Student: How does the starting design, a 93-residue minibinder, sit on its target, the ubiquinone/menaquinone biosynthesis C-methylase UbiE from Actinomycetes?

Target: MNSQAVRAQQITEWTLCAGAWREYRANFVEPSRPITETMLRLADLRPGERVLDLACGVGNPALDAAARVGADGHVLGLDLVEAMVDGARAVAAEAGVRNVEFRTIPDERTLGVPDATFDAATCRAGLQYMPDRAGAMEAVLRALRPGGRFVAMTLGSAERCMPFQLTNGIVSRHVPLPAKAPDDDSGPVGLSSLKELVHLFGEAGFVDLRTEVFEAPIFEAADPASAWEFFARTAGPFIPLLESLPEPTRQAIHEDAVRTFGAAFPDGPVRPTGEVLVVCGRRPD

Starting binder: MDKEKFAEEFKKSLGEDAYKEFVDKILKDLADAVKEGDLDAYLEAKKAGYRFYVKFYEKNRDNPELAKQFLGALQQIMRDVEFEAIEEKMAAQ

A model of the two together, with the target as the first chain:
């Protein structure tokens, strides 16, 4: 697989939905706070520290890391996608967060930072999209000071993550979907084995690995229609297909989504949970 | 479904003129949009490609497995065109 072609396609797909990810931050940032709290606790962030957030998206968890390290600390968020970086900057400005900076990078191996500068690094739901995961791990290791910590989070398999179970079911009932190409392991559940994630850390040279596997809310929407809107606006690869459908098919999908999410969450907001995999490692001395 | 079978089924259900439009215009528009970094053109070309799947599905409602195979082949062909266009863009730099 051509890594540069994969990156270029990823940039296009994420750019299509970056505005929605910014707009719908309230649907995932606070509802998935247990994930952020686990990552930042394992990173062992101290006041005054420098933090690197790889694949920062629209600033989650970068903004929470900035609060944790305080005004004397600093967070640098990095992402391939300029529209995501622009969103993160806007969110930080709106929130009055000043000890954070966001930059685009050309690829996951080229961070544009001096060696041994950061006390900690985070990557929330980013590694699974990267075509060169080993290169990303090496780049993060080099950016960390000796003794610095890296915390990465990914999702478990699709059948262990309710958002994907439900939305894949809904879409496939109205639009037959093919199996994923055998050589394409990128995507929201593309790094869904704790064993694989641990191996990735070990091969890169991280030591003292700690792991946590738990269930957490992935997003929350006030009602079933809003849950579908969140998916339809944020799932970049699905956007061209969904927009191509005739109105009766789109309406049928919407009605199915309302029925499916309503049945799963009859008494409250739509708040699907998923399996979360977190690994923390330390750069050796 | 391989590319030869895809073309055969496309022409059978949607006609030779539609197949020429897909190959000669839609895939070309997709490649051009990728090379130019034109996001709106990219989205429109992808949507135009998927509309042929919608038409194919409408004409083959009694064979949903065939429609599923057709969509898979359509997606793979568009993905191959995107990757080729990206590689051409990188080689020209």
């Amino acid at each position: 697989m051509n890594s540069q072609a994969v990156r270029a396609q990823q940039i296009t797909e994420w750019t299509l939905c970056a505005g929605a990810w910014r707009e719908y931050r309230a649907n995932f940032v606070e509802p998935s706070r247990p994930i952020t709290e686990t990552m930042l606790r394992l990173a062992d962030l101290r006041p005054g520290e420098r933090v690197l957030d790889l694949a920062c998206g629209v600033g989650n968890p970068a903004l929470d890391a900035a609060a944790r390290v305080g005004a004397d600390g600093h967070v640098l968020g990095l992402d391939l996608v300029e529209a995501m970086v622009d969103g993160a900057r806007a969110v930080a400005a709106e929130a009055g967060v000043r000890n954070v900076e966001f930059r685009t990078i050309p690829d996951e191996r080229t961070l544009g930072v001096p060696d041994a500068t950061f006390d900690a690094a985070t990557c929330r739901a980013g590694l699974q999209y990267m075509p060169d995961r080993a290169g990303a791990m090496e780049a993060v290791l080099r950016a960390l000071r000796p003794g610095g910590r890296f915390v990465a989070m990914t999702l478990g398999s699709a059948e262990r993550c309710m958002p994907f179970q439900l939305t894949n079911g809904i879409v496939s009932r109205h639009v037959p979907l093919p199996a994923k190409a055998p050589d394409d392991d990128s995507g929201p559940v593309g790094l869904s084995s704790l064993k694989e994630l641990v191996h990735l850390f070990g091969e890169a040279g991280f030591v003292d690995l700690r792991t946590e596997v738990f269930e957490a809310p992935i997003f929350e929407a006030a009602d079933p229609a809003s849950a579908w809107e969140f998916f339809a606006r944020t799932a970049g690869p699905f956007i061209p297909l969904l927009e191509s459908l005739p109105e009766p098919t789109r309406q049928a999908i919407h009605e199915d989504a309302v029925r499916t999410f309503g049945a799963a969450f009859p008494d409250g907001p739509v708040r699907p949970t998923g399996e979360v995999l977190v690994v923390c490692g330390r750069r050796p001395d | 479904m391989d590319k030869e079978k895809f073309a055969e089924e496309f022409k059978k259900s949607l006609g030779e003129d539609a197949y020429k439009e897909f190959v000669d215009k839609i895939l070309k528009d997709l490649a051009d949009a990728v090379k130019e970094g034109d996001l709106d053109a990219y989205l429109e070309a992808k949507k135009a490609g998927y509309r042929f799947y919608v038409k194919f599905y409408e004409k083959n409602r009694d064979n949903p497995e065939l429609a599923k195979q057709f969509l898979g082949a359509l997606q793979q062909i568009m993905r191959d065109v995107e990757f080729e266009a990206i590689e051409e863009k990188m080689a020209a730099q």

Tutor: Every structure and binding effect here comes from computation, not experiment. The binder uses two helices. On helix 3, L39 and Y42 meet the target's T12, T15 and L16, while L43, K46, K47 and Y50 gather around target P240. K47 also forms a salt bridge with target E243. Helix 4 lays F83, I86 and M90 along the target's N-terminal helix, and both binder helices reach the loop carrying target P176.

Student: Does K46F+Y53V+K68G make the binder stick better?

Tutor: No, predicted binding is far worse. F46 still rests on target P240, but the small V53 only grazes target P176, and helix 4 loses contacts with target V6, Q9 and P178. Glycine tends to destabilize helices, so G68 may contribute, though the three edits cannot be separated.

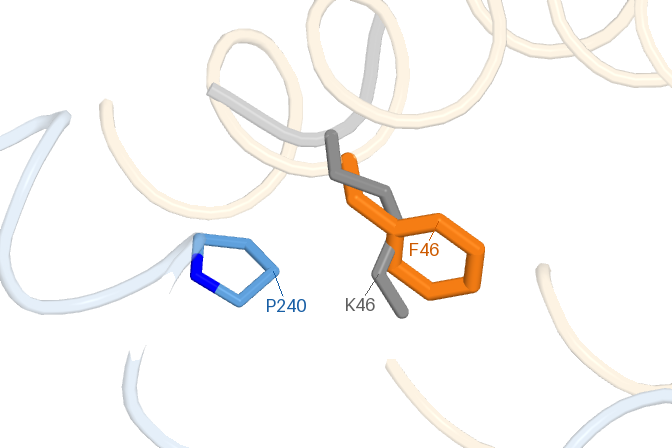
K46F beside target P240, with the old side chain gray, the new one orange and the target's residues blue. Each close-up shows one of several predicted models, with close polar atoms joined by dashes; some don't hold up in repeat predictions, and the text doesn't count them.

Student: If we introduce Y50I+K68V+E82S, should we expect an improvement?

Tutor: No, expect a decline. I50 keeps the tyrosine's contacts with target P240 and L241 and adds S244, while V68 settles against target P176. S82 loses the glutamate's hydrogen bond to target Q9. The added contacts bring no net benefit, perhaps because isoleucine cannot replace a broad aromatic face.

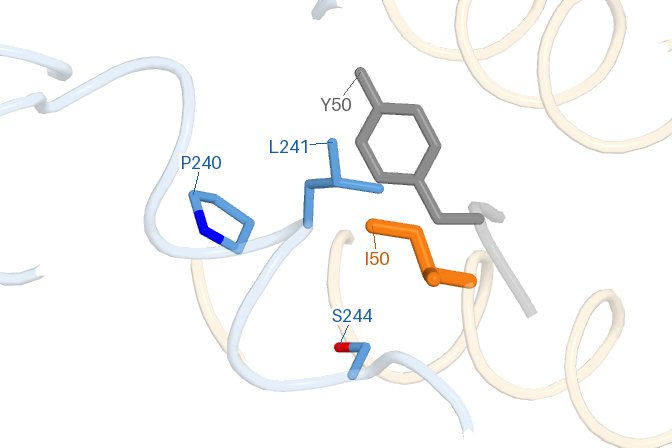
Y50I with target P240, L241 and S244.

Student: Does Y57F undermine what the starting design does well?

Tutor: No, it is predicted to build on it, and this variant becomes the incumbent. Both rings lie against target P176, so the contacts do not explain the gain. Only a hydroxyl is removed, which suggests that a wholly nonpolar ring better suits this spot beside the proline.

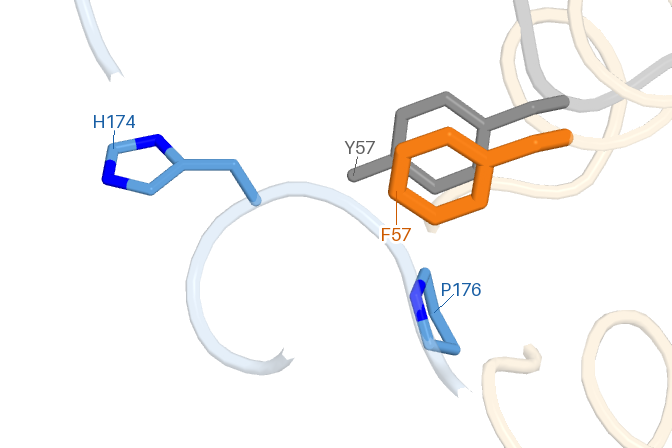
Y57F near target H174 and P176.

Student: How does K47R alter the interaction?

Tutor: The modelled interaction is greatly diminished. Arginine keeps the salt bridge to target E243 but loses lysine's packing against P240 and E243, and binder Y53 loses contact with target V175. Charge alone seems insufficient: the fit of lysine's slender hydrocarbon stem probably matters too.

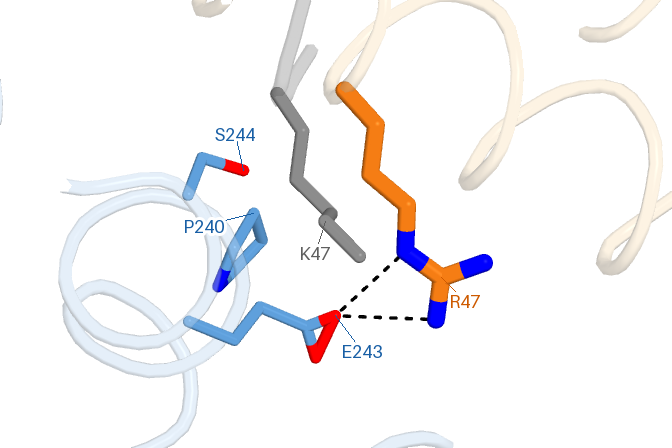
K47R with target P240, E243 and S244.

Student: How does Y42W+V54I+I86V alter recognition of the target?

Tutor: Predicted recognition improves, making this the incumbent. The larger W42 keeps target T12 and also reaches P240, bridging two target helices. I54 still meets target L245 and P246, and V86 still meets A5 and A8. The bridge is a plausible but unisolated cause. The gain comes despite binder R51 loosening from target S244 and E82 losing its hydrogen bond to Q9.

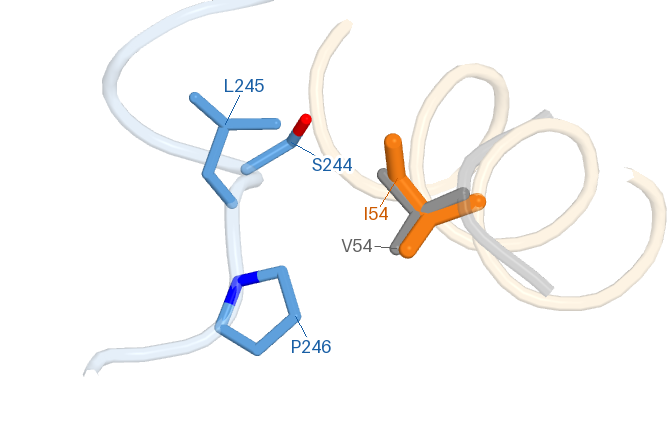
V54I beside target S244, L245 and P246.

Student: Does L39Y+W42T+K47N make it stick better?

Tutor: No, predicted binding is far worse, and no reliable bound arrangement emerges. In the incumbent, these positions cover target T15, L16, T12 and P240 and supply the salt bridge to E243. Shrinking the tryptophan, removing the charge and enlarging the leucine could each do harm, but there are no trustworthy new contacts to inspect.

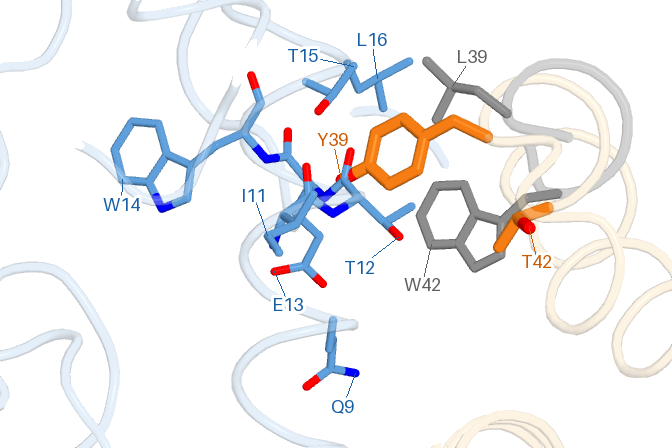
L39Y and W42T, laid onto the earlier design's pose, near target T12, T15 and L16.

Student: Should we expect a gain from P64L+Q76E+V86I?

Tutor: No, expect no meaningful change, so the incumbent stays. L64 only brushes target P176, as the proline does, and position 76 has no lasting target contact either way. I86 covers target A5 and A8 just like valine, suggesting that either branched side chain fits. Binder K47 gains target S244, while L39 loses T15.

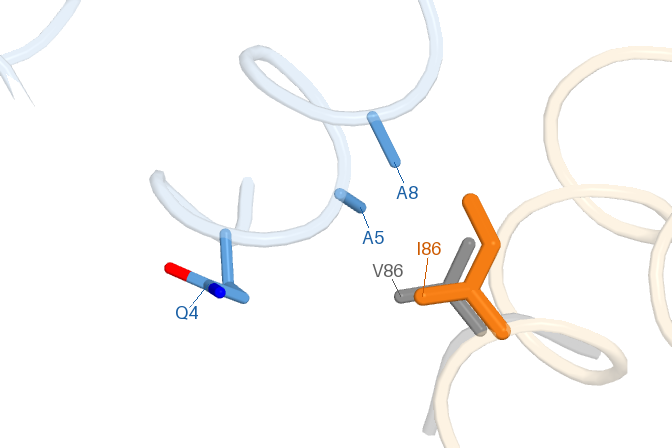
V86I with target Q4, A5 and A8.

Student: Does S13T+A67V+V81T undermine the incumbent?

Tutor: No, it keeps pace in the prediction, without taking over. None of these positions steadily touches the target, before or after. Elsewhere, binder Y53 gains a hydrogen bond to the backbone of target L177, while I54 loses target P246 and L71 loses P178. These and other shifts appear to balance out.

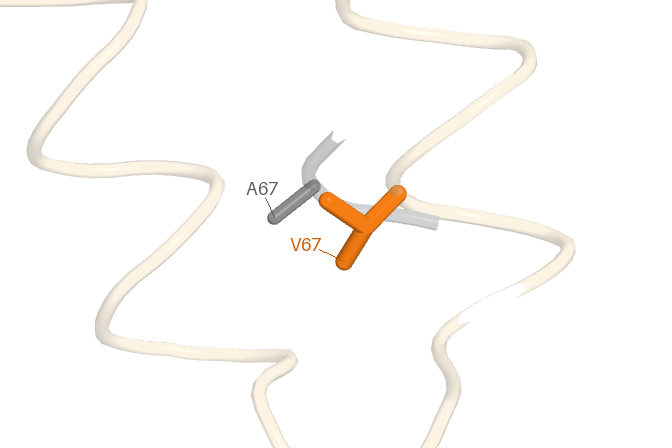
A67V, with no target residue close enough to be drawn.

Student: What does W42T+L43F+M90N do to the interaction?

Tutor: It is predicted to be greatly diminished, with no dependable binding position. In the incumbent, W42 spans target T12 and P240, L43 spans L16 and P240, and M90 lies against Q4. Both variants containing W42T lose a clear pose, which suggests that position 42 needs bulk, although each carries other edits.

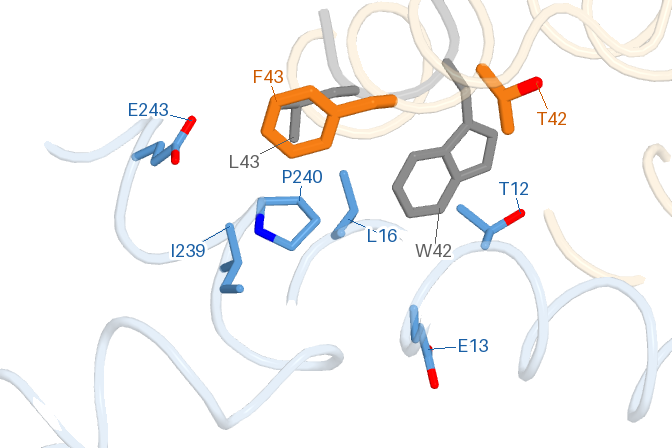
L43F and W42T near target T12, L16 and P240.

Student: How does I26T+P64L+Q76E change recognition?

Tutor: Recognition improves in the model, and this becomes the incumbent. L64 now packs against target P176, binder A67 joins it, and K47 gains target S244. T26 and E76, like the residues they replace, make no steady target contact. P64L+Q76E brings no gain when paired with V86I, so the context seems to matter, perhaps through an indirect effect of T26 in helix 2.

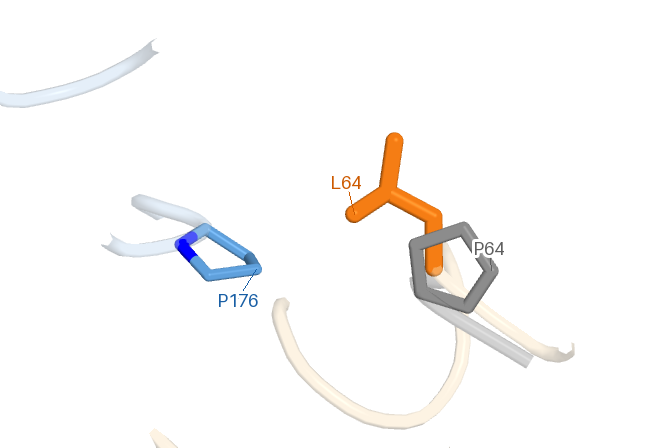
P64L beside target P176.

Student: Does L64V make the binder stick better?

Tutor: No, predicted binding stays roughly where it is. Valine is shorter but still reaches target P176, so leucine's extra length appears unnecessary. The incumbent keeps L64.

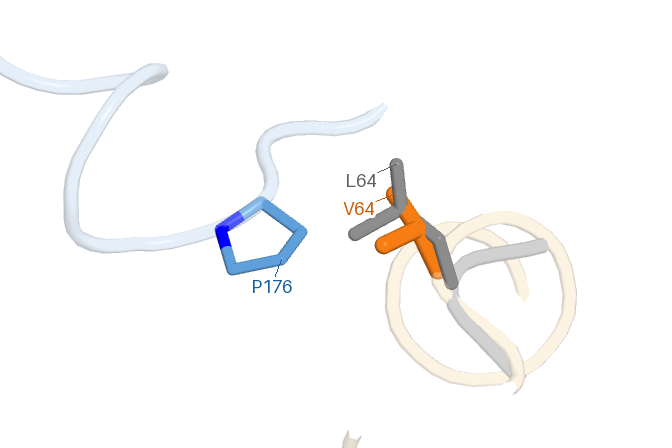
L64V beside target P176.

Student: Should we expect L64N to improve it?

Tutor: No, expect little change, and the incumbent stands. The polar asparagine hardly reaches target P176, yet there is no clear cost. That argues against leucine's packing as the source of the earlier gain: position 64 looks like a tolerant edge of the interface.

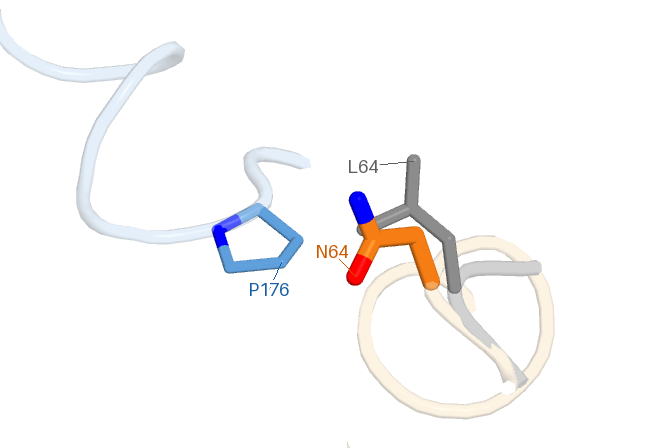
L64N beside target P176.

Student: Does R51K+Q75L+F83Y undermine the incumbent?

Tutor: No, it is predicted to keep pace, and is not carried forward. K51 sits more closely on target S244 than arginine does, while L75 gives up glutamine's faint contact with P178. Y83 keeps the phenylalanine's contacts with target A5 and V6, so a hydroxyl seems acceptable there. Binder M90 loses target Q4 with no evident net penalty.

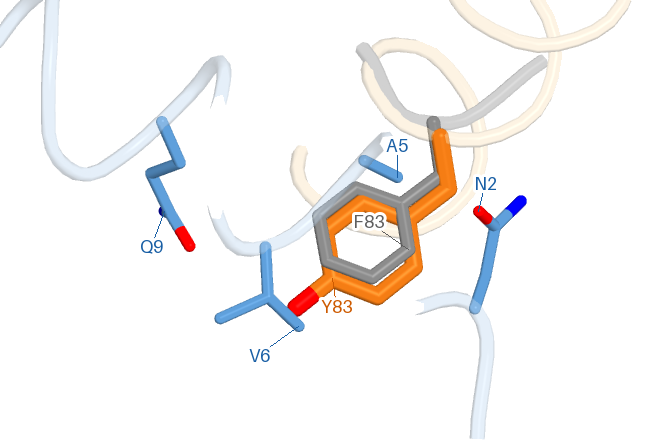
F83Y with target N2, A5, V6 and Q9.

Student: How does K46Y+A67G+V86M affect the interaction?

Tutor: The computed interaction is greatly diminished. Y46 keeps target P240 and adds a hydrogen bond to Q9, but G67 leaves P176, and M86 keeps A8 while losing A5. Binder F83 also loses target V6, and E87 its hydrogen bond to N2. Both variants with a ring at 46 fare badly, but both also put glycine in helix 4, so either feature could be responsible.

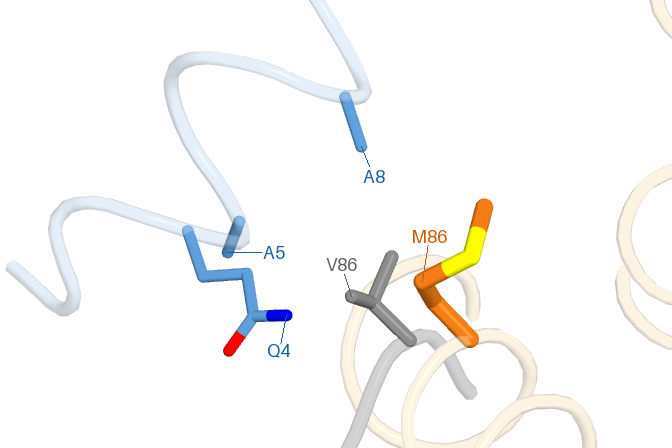
V86M with target Q4, A5 and A8.

Student: How does K68A+R79Y+E87L alter recognition?

Tutor: Predicted recognition worsens. Y79 packs on and hydrogen-bonds to target Q9, which the incumbent's arginine only skims. However, A68 keeps target P176 while losing L177, and L87 touches N2 without glutamate's hydrogen bond. Those losses may outweigh the gain, or the tyrosine itself may fit poorly.

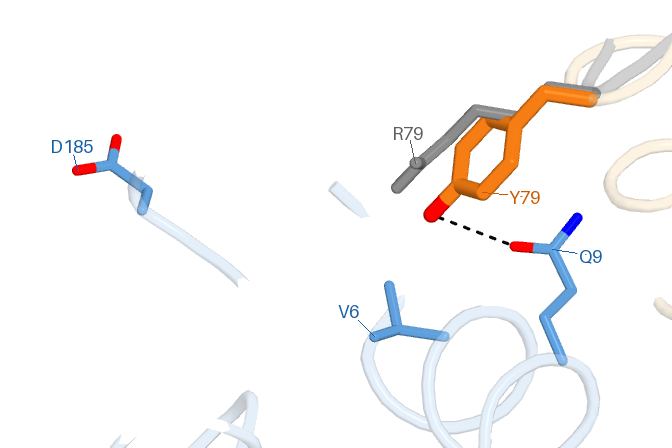
R79Y near target V6, Q9 and D185.

Student: Does K68Q+E87K+M90L make it stick better?

Tutor: No, predicted binding is about the same, so the incumbent remains. Q68 preserves lysine's contacts with target P176 and L177 and adds a hydrogen bond to the L177 backbone. L90 meets target Q4 as methionine does. K87 loses the hydrogen bond to target N2, so that bond appears dispensable, at least in this combination.

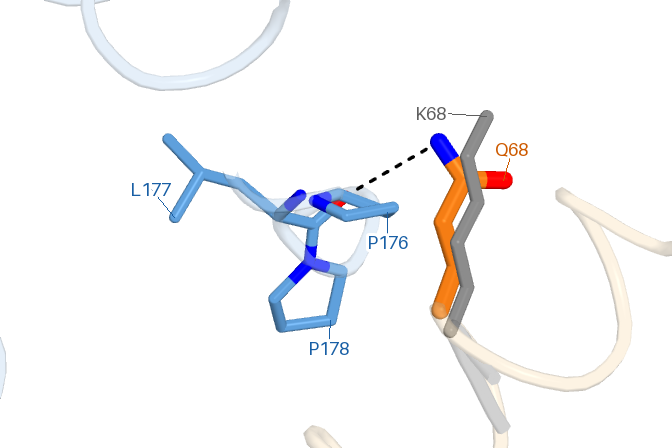
K68Q with target P176, L177 and P178.

Student: Which design is best overall?

Tutor: The one carrying Y57F, Y42W+V54I+I86V and I26T+P64L+Q76E. It is predicted to bind far better than the start, with a confidently modelled interface.

Final binder: MDKEKFAEEFKKSLGEDAYKEFVDKTLKDLADAVKEGDLDAWLEAKKAGYRFYIKFFEKNRDNLELAKQFLGALQEIMRDVEFEAVEEKMAAQ

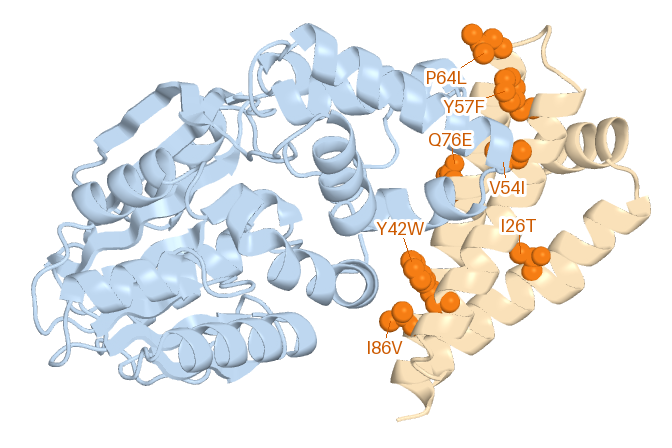
The whole final complex, with the target pale blue, the binder pale orange and side chains that differ from the start as orange spheres.

Student: What does this target want from a binder?

Tutor: The predictions favor broad, mostly nonpolar packing centered on target P240. On binder helix 3, that means a large ring at 42 spanning target T12 and P240, with L39 and L43 covering L16, and K46 and Y50 flanking P240. Position 47 favors lysine, which both packs and pairs with target E243, while I54 covers L245 and P246.

At the target's P176 loop, the predictions favor phenylalanine over tyrosine at binder position 57. Y53 and L71 also hold this loop, and a long side chain at 68, lysine or glutamine, reaches target L177. Position 64 is permissive. Along the target's N-terminal helix, an aromatic residue at 83 and valine or isoleucine at 86 suit A5, V6 and A8.

The clearest thing to avoid is arginine at 47. Threonine at 42, rings at 46, short side chains at 68 and glycine in helix 4 are also suspect, though they appear only alongside other edits. Extra hydrogen bonds to target Q9 are no guarantee of a predicted gain, so preserve the packing first.